# Side-chain recognition between a nanobody and a sugar epimerase

The target was a dTDP-4-dehydrorhamnose 3,5-epimerase family protein from the Terrabacteria group. Its binding site combined a hydrophobic patch with polar and charged groups on a helix and nearby loops.

Target sequence: MRVHGAVARRLKVNRDASGILVEVLRADWPDVFDAEARPFAQTYYSITPAGLARDETVWHVHQLQEDRFAVANGDIVLALWDGRPESPTRGTLDLLPMGASMPDDHQHAVLIPRRVHHGFLVAGSRPATLMNFPTKLYNPRDEGRDAFAAVGACFHDGQPFTWTRVREMLAS

Starting nanobody sequence: QVQLQESGGGLVQAGGSLRLSCAASGSIVSKNEMTWYRQAPGKQREWVATMRVSGTTNYASSVEGRFTLSRDNAKNTVYLQMNSLKPEDTAVYYCNLFRLFGDYWGQGTQVTVSS

Predicted starting complex, target first:
């Protein structure tokens, strides 16, 4: 991850004749967990249909919580935009392909820092099951949503961020 | 393993032209975003032009109208035609193959524009 403070922790995939087992968050992982600063607060999952994004023209952002994303089924491209004025990586877009059907080195738990804009696109033909382990309980006043156009997020060539261009990258 | 080979750099007088080539190993040029960057000594790497998978081309404002991207899918090669060259175009030019799973970079080719 190029975005300052973002962590893409590679997960170990344990395989046997019965399938796979993947630990997605552990209390002894200091890069993504700390009992005081980054505690367990809740976990949830979402299922997003193939081809869709969360969301098509809107970023998600939190002022108080950090997120920890992992994909339990299906595949995504995670996007992070660093618009933080104080950040050494301000103006950076991270795109991370991750998911259960991808090679084992694309199995990640991703820590998303506060005030980093984020979203994802479902890749491939299957729905994606995204797990999240936020560092705080649900707070509707901390559920920021900002339009792509208002944030001014852009690709490496300065062109405005769109999921359409990411879909082009996936269609090879 | 993808490998990129730039060629076509050299010394040219202001107002002149050069054509840079970036040949990729394998049939991947039409399937990936291909980008040219340049870096003058002591300066940050600067985006020059991108060819999207769709074939759409985008250019930095400093080169638009003077530089043209094209690709030859049969030869797995992208070309940068540089016309009306200026001394400020002097740099090492790098070809980049942009992927969601990581970038590949060529070794660079030197372009020097004398006044």
């Amino acid at each position: 991850m190029r975005v300052h403070g973002a962590v893409a922790r590679r997960l170990k995939v344990n395989r046997d004749a019965s399938g796979i087992l993947v630990e997605v968050l552990r209390a002894d992982w200091p890069d993504v967990f700390d009992a005081e600063a980054r505690p367990f607060a809740q976990t949830y999952y979402s299922i997003t249909p193939a081809g869709l994004a969360r969301d098509e023209t809107v970023w998600h952002v939190h002022q108080l919580q950090e997120d920890r994303f992992a994909v339990a089924n299906g595949d995504i491209v995670l996007a992070l935009w660093d618009g933080r004025p104080e950040s050494p990586t301000r103006g950076t877009l991270d795109l991370l392909p991750m998911g259960a059907s991808m090679p084992d080195d694309h199995q990640h738990a991703v820590l998303i820092p506060r005030r980093v804009h984020h979203g994802f696109l479902v890749a491939g033909s299957r729905p994606a099951t995204l797990m999240n382990f936020p560092t705080k309980l649900y707070n509707p006043r901390d559920e920021g949503r900002d339009a792509f156009a208002a944030v001014g997020a852009c690709f490496h060539d300065g062109q405005p961020f769109t999921w359409t261009r990411v879909r082009e990258m996936l269609a090879s | 393993q993808v490998q990129l080979q730039e060629s076509g750099g050299g010394l040219v007088q202001a107002g002149g032209s050069l054509r840079l080539s970036c040949a990729a190993s394998g049939s991947i040029v039409s399937k990936n975003e291909m980008t040219w960057y340049r870096q003058a000594p002591g300066k940050q790497r600067e985006w020059v032009a991108t060819m999207r998978v769709s074939g759409t081309t985008n250019y930095a404002s400093s080169v638009e109208g003077r530089f043209t991207l094209s690709r030859d899918n049969a030869k797995n090669t992208v070309y940068l035609q540089m016309n009306s060259l200026k001394p400020e175009d002097t740099a090492v030019y790098y070809c980049n193959l942009f992927r969601l799973f990581g970038d590949y970079w060529g070794q660079g080719t030197q372009v020097t524009v004398s006044s």

Residues are numbered sequentially along each chain, not by an antibody scheme. All structures and binding effects described here were computed, and none was measured.

In the starting model, the nanobody's CDR3 loop laid Phe98, Leu100 and Phe101 against a patch that included target Val77, Leu95, Pro97, Met102, Met169 and Leu170. CDR1, CDR2 and framework Trp47 met the polar side, including target His156, Asp157, Gln159 and Arg165. Each mutant was made from, and compared with, the best design so far, called the reference.

## 1. L100Y

When L100Y was introduced into the starting design, predicted binding declined. Leu100 had nestled among target Val77, Leu95, Pro97, Met169 and Leu170, whereas the tyrosine could not be placed reliably. A rigid ring with a polar tip may have suited this nonpolar surface less well.

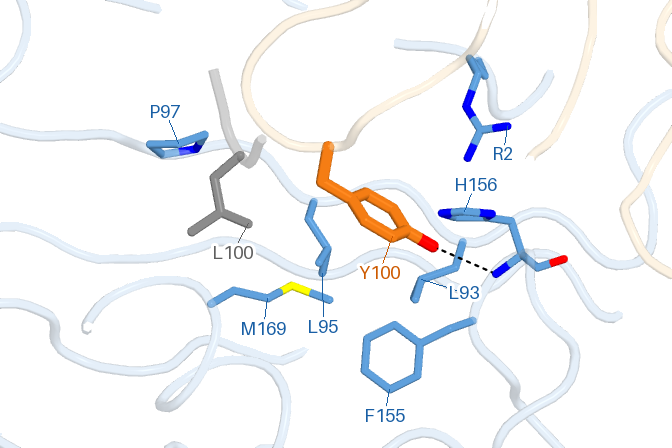
L100Y, with the old side chain in gray, the new one in orange, and target residues including Leu95, Pro97 and Met169 in blue. In every panel, a dashed line is a polar contact in that particular model; a bond that most other predictions lack is treated as absent in the text.

## 2. R52D

Following R52D, the complex was predicted to be much less stable. Arg52 had rested against target Arg165 despite their like charges, so an acid might have seemed a natural partner, yet no dependable binding geometry emerged. Aspartate may have been repelled by target Glu168 and the binder's own Glu33, which already paired with Arg165.

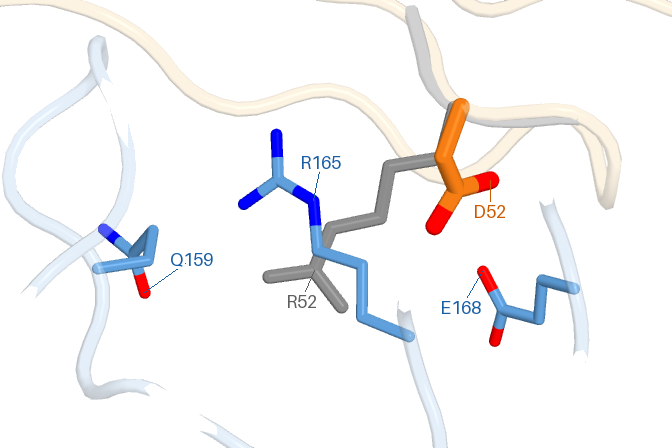
R52D, superimposed on the reference pose beside target Gln159, Arg165 and Glu168.

## 3. R52L+V53P+F98Y

The R52L+V53P+F98Y mutant's predicted affinity sank below that of the reference. Arg52 had leaned on target Arg165, Val53 had grazed Glu168, and Phe98 had lain against Met169. The new contacts were uncertain. Proline may have constrained the CDR2 backbone, but no single swap could be blamed.

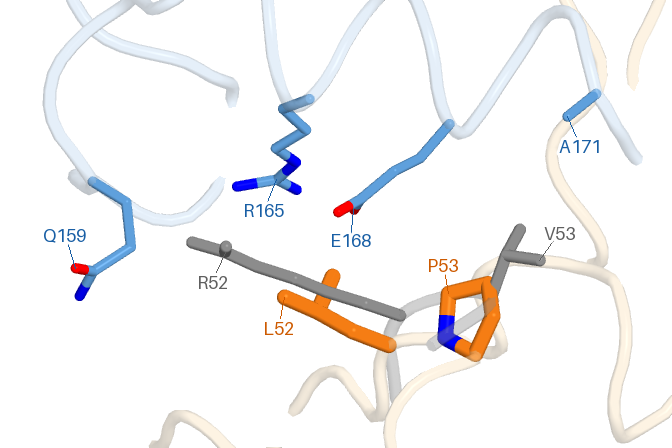
R52L and V53P, with target Gln159, Arg165, Glu168 and Ala171.

## 4. T35V+S54T+L100R

When T35V+S54T+L100R was introduced, modelled binding declined sharply, leaving no trustworthy pose. Valine lacked the hydroxyl with which Thr35 had hydrogen-bonded to target His156, while arginine brought a charge to the position facing the hydrophobic patch. Either could have been costly. Ser54 had only brushed target Glu168, although its role was not tested separately.

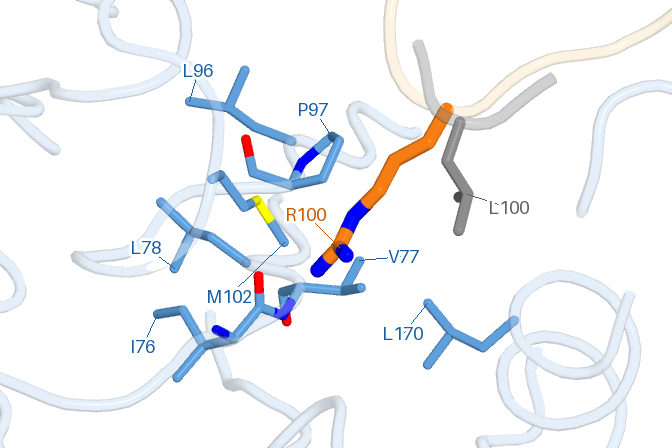
L100R, overlaid on the reference pose among target residues including Val77, Pro97, Met102 and Leu170.

## 5. R52K+N58V+F101E

Following R52K+N58V+F101E, the computed complex was far less stable and its geometry unclear. Lysine kept the positive charge at the position beside target Arg165, and valine replaced an amide that had touched Gln159. Glutamate replaced a ring that had covered target Pro97, Met102 and His106. Charge on that largely nonpolar surface was a plausible, though unisolated, cause.

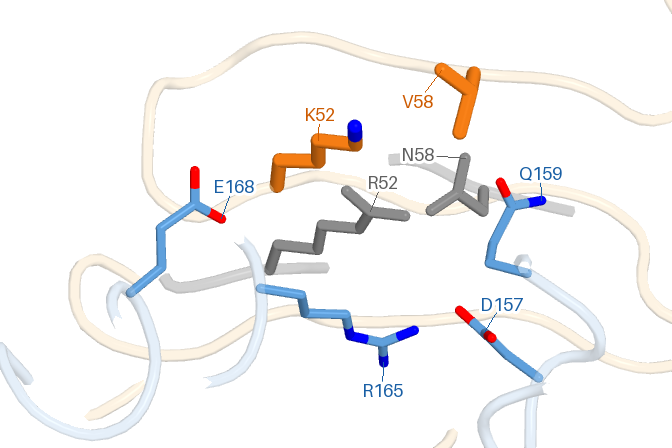
R52K and N58V, with target Asp157, Gln159, Arg165 and Glu168.

## 6. N58H+F98N+L100M

The N58H+F98N+L100M mutant's expected affinity fell far below that of the reference. The swaps altered the binder's contacts with target Gln159, Met169 and the wider hydrophobic patch at once, and no replacement could be located with confidence. Flexible methionine may have matched the patch less well than branched leucine, but the individual effects remained unknown.

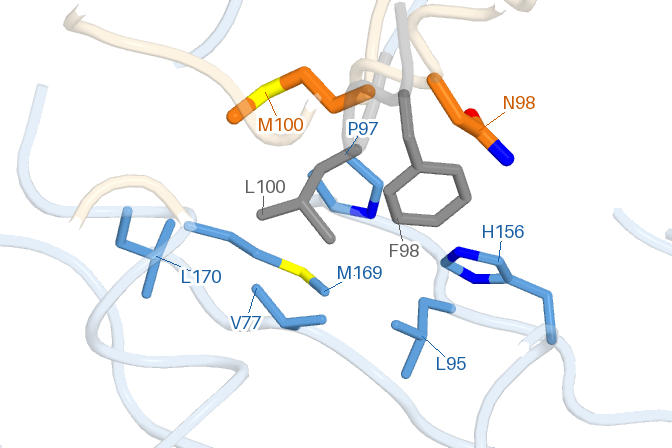
L100M and F98N, laid onto the reference pose with target Val77, Leu95, Pro97, His156, Met169 and Leu170.

## 7. T50S+R52H+N58T

When T50S+R52H+N58T was introduced into CDR2, predicted binding dropped steeply. Thr50 had lightly touched target His156, Asp157 and Arg165, while Arg52 and Asn58 had rested on Arg165 and Gln159, respectively. Every replacement was smaller and still polar. With the mutant's pose in doubt, the contacts offered no explanation.

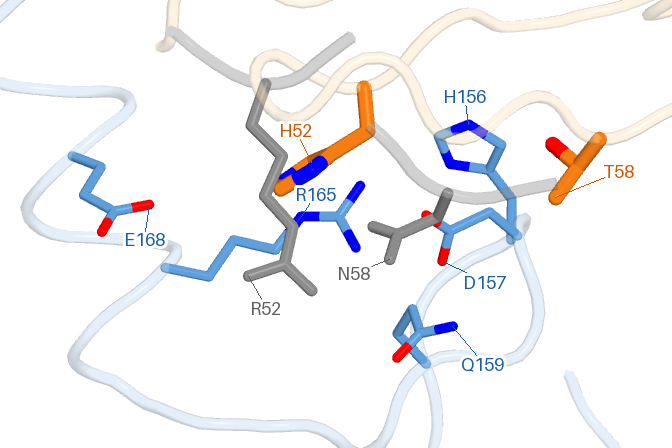
R52H and N58T, with target His156, Asp157, Gln159, Arg165 and Glu168.

## 8. F98D

Following F98D, the modelled complex was about as stable as before. Phe98 had lain against target Met169, whereas aspartate made no persistent contact with the target. Tolerance of so drastic a change suggested that the ring contributed little, despite lying at the interface. The starting design remained the reference.

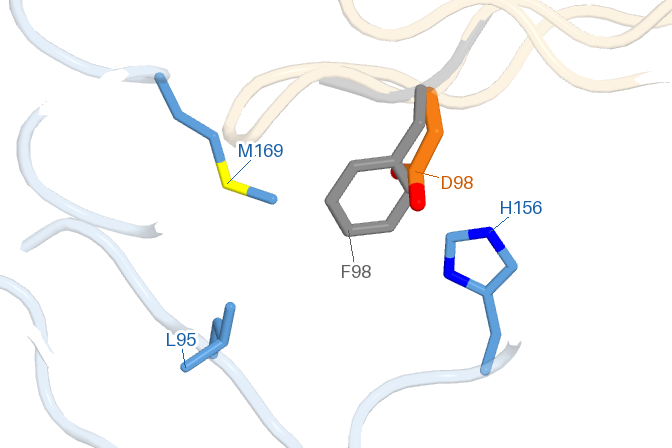
F98D, with target Leu95, His156 and Met169.

## 9. R52I+V53R+L100I

The R52I+V53R+L100I mutant's predicted affinity rose above that of the reference. Ile52 only skimmed target Arg165, but no longer set a like charge beside it. Where Val53 had grazed target Glu168, Arg53 hydrogen-bonded to the backbone of Glu168 and Ala171 and rested against Ala171. Ile100 kept leucine's hydrophobic partners. Elsewhere, binder Asn58 gained a hydrogen bond to target Asp157, and binder Lys31 lost its contact with Ser172.

Backbone carbonyls near the end of a helix are good acceptors for arginine, so shifting the charge along by one position may have traded repulsion for attraction. The gain could be assigned only to the combination, which became the reference.

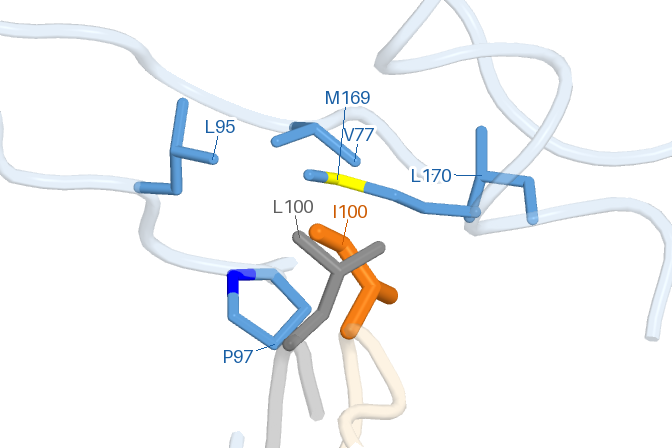
L100I, with target Val77, Leu95, Pro97, Met169 and Leu170.

## 10. I52V

When I52V was introduced into the new reference, computed binding held roughly steady. Both side chains made only glancing contact with target Arg165, so isoleucine's extra carbon apparently added little. Ile52 was retained.

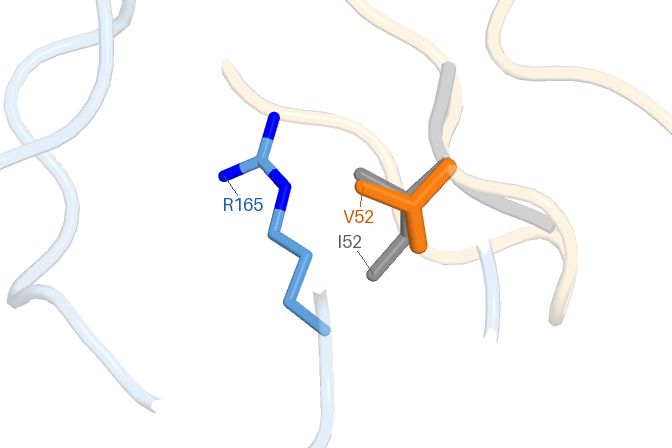
I52V beside target Arg165.

## 11. N58S

Following N58S, the complex was predicted to be less stable. Asn58 had hydrogen-bonded to target Asp157 and Gln159 and nestled against the latter. Serine kept only the bond to Asp157, probably because its short side chain could not bridge the two loop residues as the amide had. Asn58 stayed.

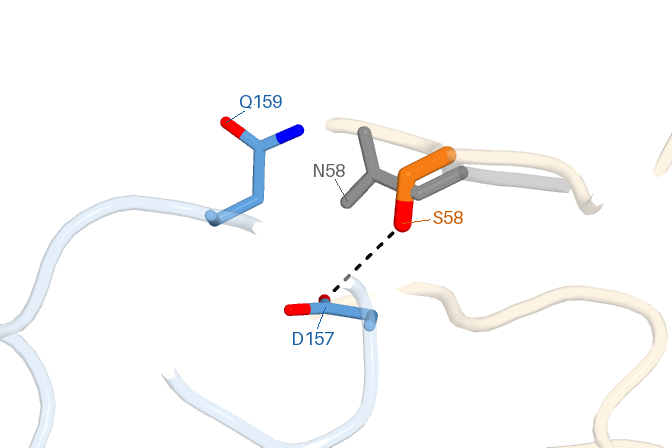
N58S, with target Asp157 and Gln159.

## 12. N32I+I52V+F101V

The N32I+I52V+F101V mutant's computed affinity sank far below that of the reference, and its placement was unreliable. Because I52V alone had made little difference, suspicion fell on the other swaps. Asn32 had scarcely reached target Ser172, whereas Phe101 had covered Pro97 and Met102. Valine may have been too small to replace that ring, although a cost from Ile32 could not be excluded.

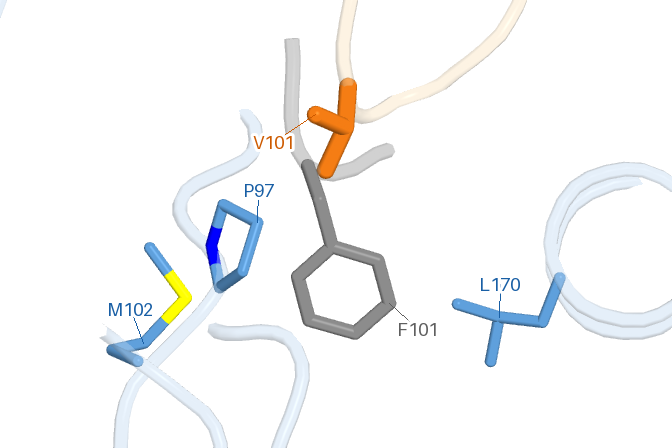
F101V, with target Pro97, Met102 and Leu170.

## 13. E33M

When E33M was introduced, predicted binding weakened greatly. Glu33 had formed a salt bridge with target Arg165 and lain against Met169, but the mutant yielded no convincing pose. Methionine offered similar length without the charge, which pointed to the salt bridge as an important anchor.

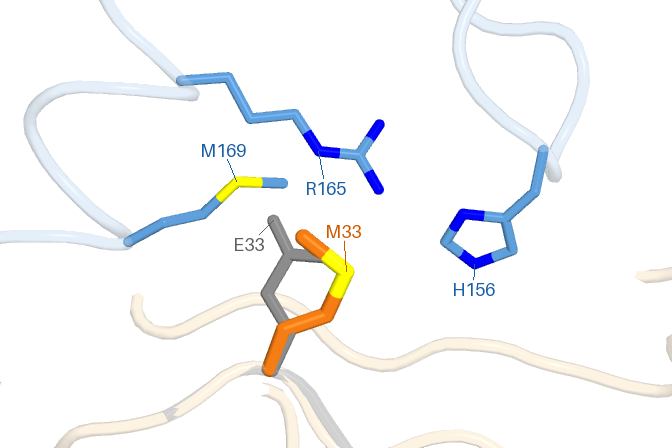
E33M, superimposed on the reference pose with target His156, Arg165 and Met169.

## 14. N32Y

Following N32Y, the modelled complex was more stable. Asn32 had made marginal contact with target Ser172, and tyrosine found no lasting partner on the target, so direct contacts did not explain the gain. However, binder Ile52 now settled against target Arg165, and Arg53 gained a hydrogen bond to the backbone of Ser172. The ring may have acted indirectly, by adjusting the nanobody's loops. This mutant became the reference.

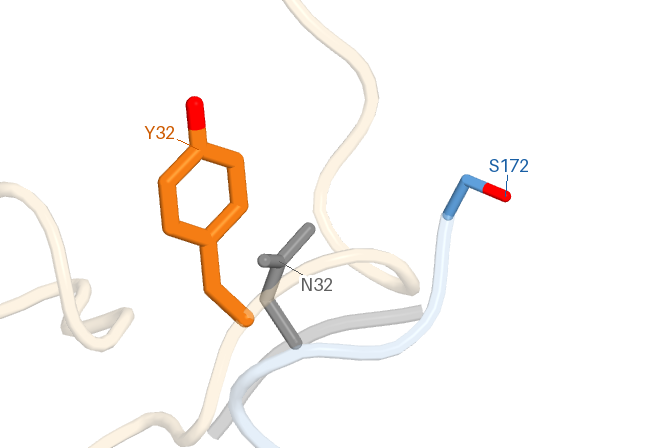
N32Y, with target Ser172.

## 15. S54G+F98L+R99M

The S54G+F98L+R99M mutant's predicted affinity fell far below that of the reference. Ser54 had brushed target Glu168, Phe98 had rested on Met169, and Arg99 had just reached that same methionine. These modest contacts did not account for the loss, and the new ones were uncertain. Altered loop shape or flexibility was one possibility. None of the swaps was kept.

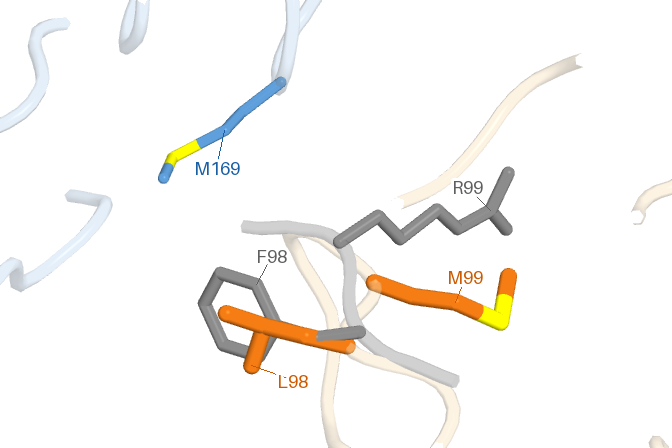
F98L and R99M, with target Met169.

## What the target favored

The best design came from mutant 14 and carried N32Y+R52I+V53R+L100I. It was predicted to bind far better than the starting nanobody, with moderate confidence in the modelled interface.

Final nanobody sequence: QVQLQESGGGLVQAGGSLRLSCAASGSIVSKYEMTWYRQAPGKQREWVATMIRSGTTNYASSVEGRFTLSRDNAKNTVYLQMNSLKPEDTAVYYCNLFRIFGDYWGQGTQVTVSS

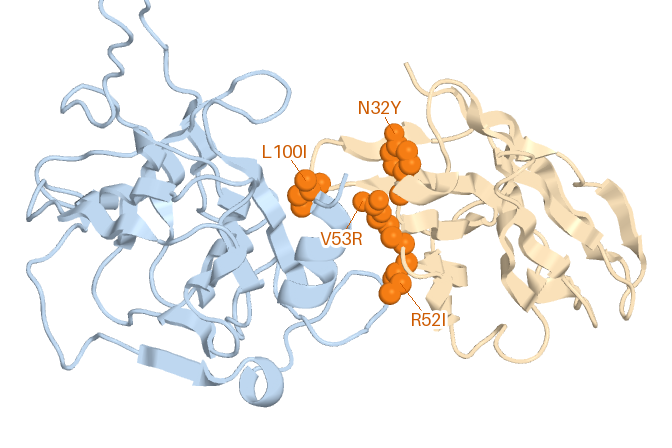
The final complex, with the target in pale blue, the binder in pale orange, and side chains that differ from the start as orange spheres.

On the hydrophobic side, the predictions favored a branched aliphatic residue at binder position 100, against target Val77, Leu95, Met169 and Leu170, with phenylalanine at 101 over Pro97, Met102 and Leu170. The ring at binder position 98 appeared dispensable in the starting design.

On the polar side, they favored glutamate at binder position 33 to pair with target Arg165, and asparagine at 58 to bridge Asp157 and Gln159. Binder Thr35 and Thr50 hydrogen-bonded to target His156, and Trp47 lay against Asp157, though none was tested alone. The preferred CDR2 combined isoleucine or valine at 52 with arginine at 53, which reached the target backbone at Glu168, Ala171 and Ser172. Tyrosine at binder position 32 seemed to help indirectly.

The predictions argued against removing the binder's charge at 33, placing aspartate at 52, shortening 58 to serine or putting tyrosine at 100. Less directly, because the evidence came from combined swaps, they also disfavored charged residues at 100 or 101 and a small side chain at 101.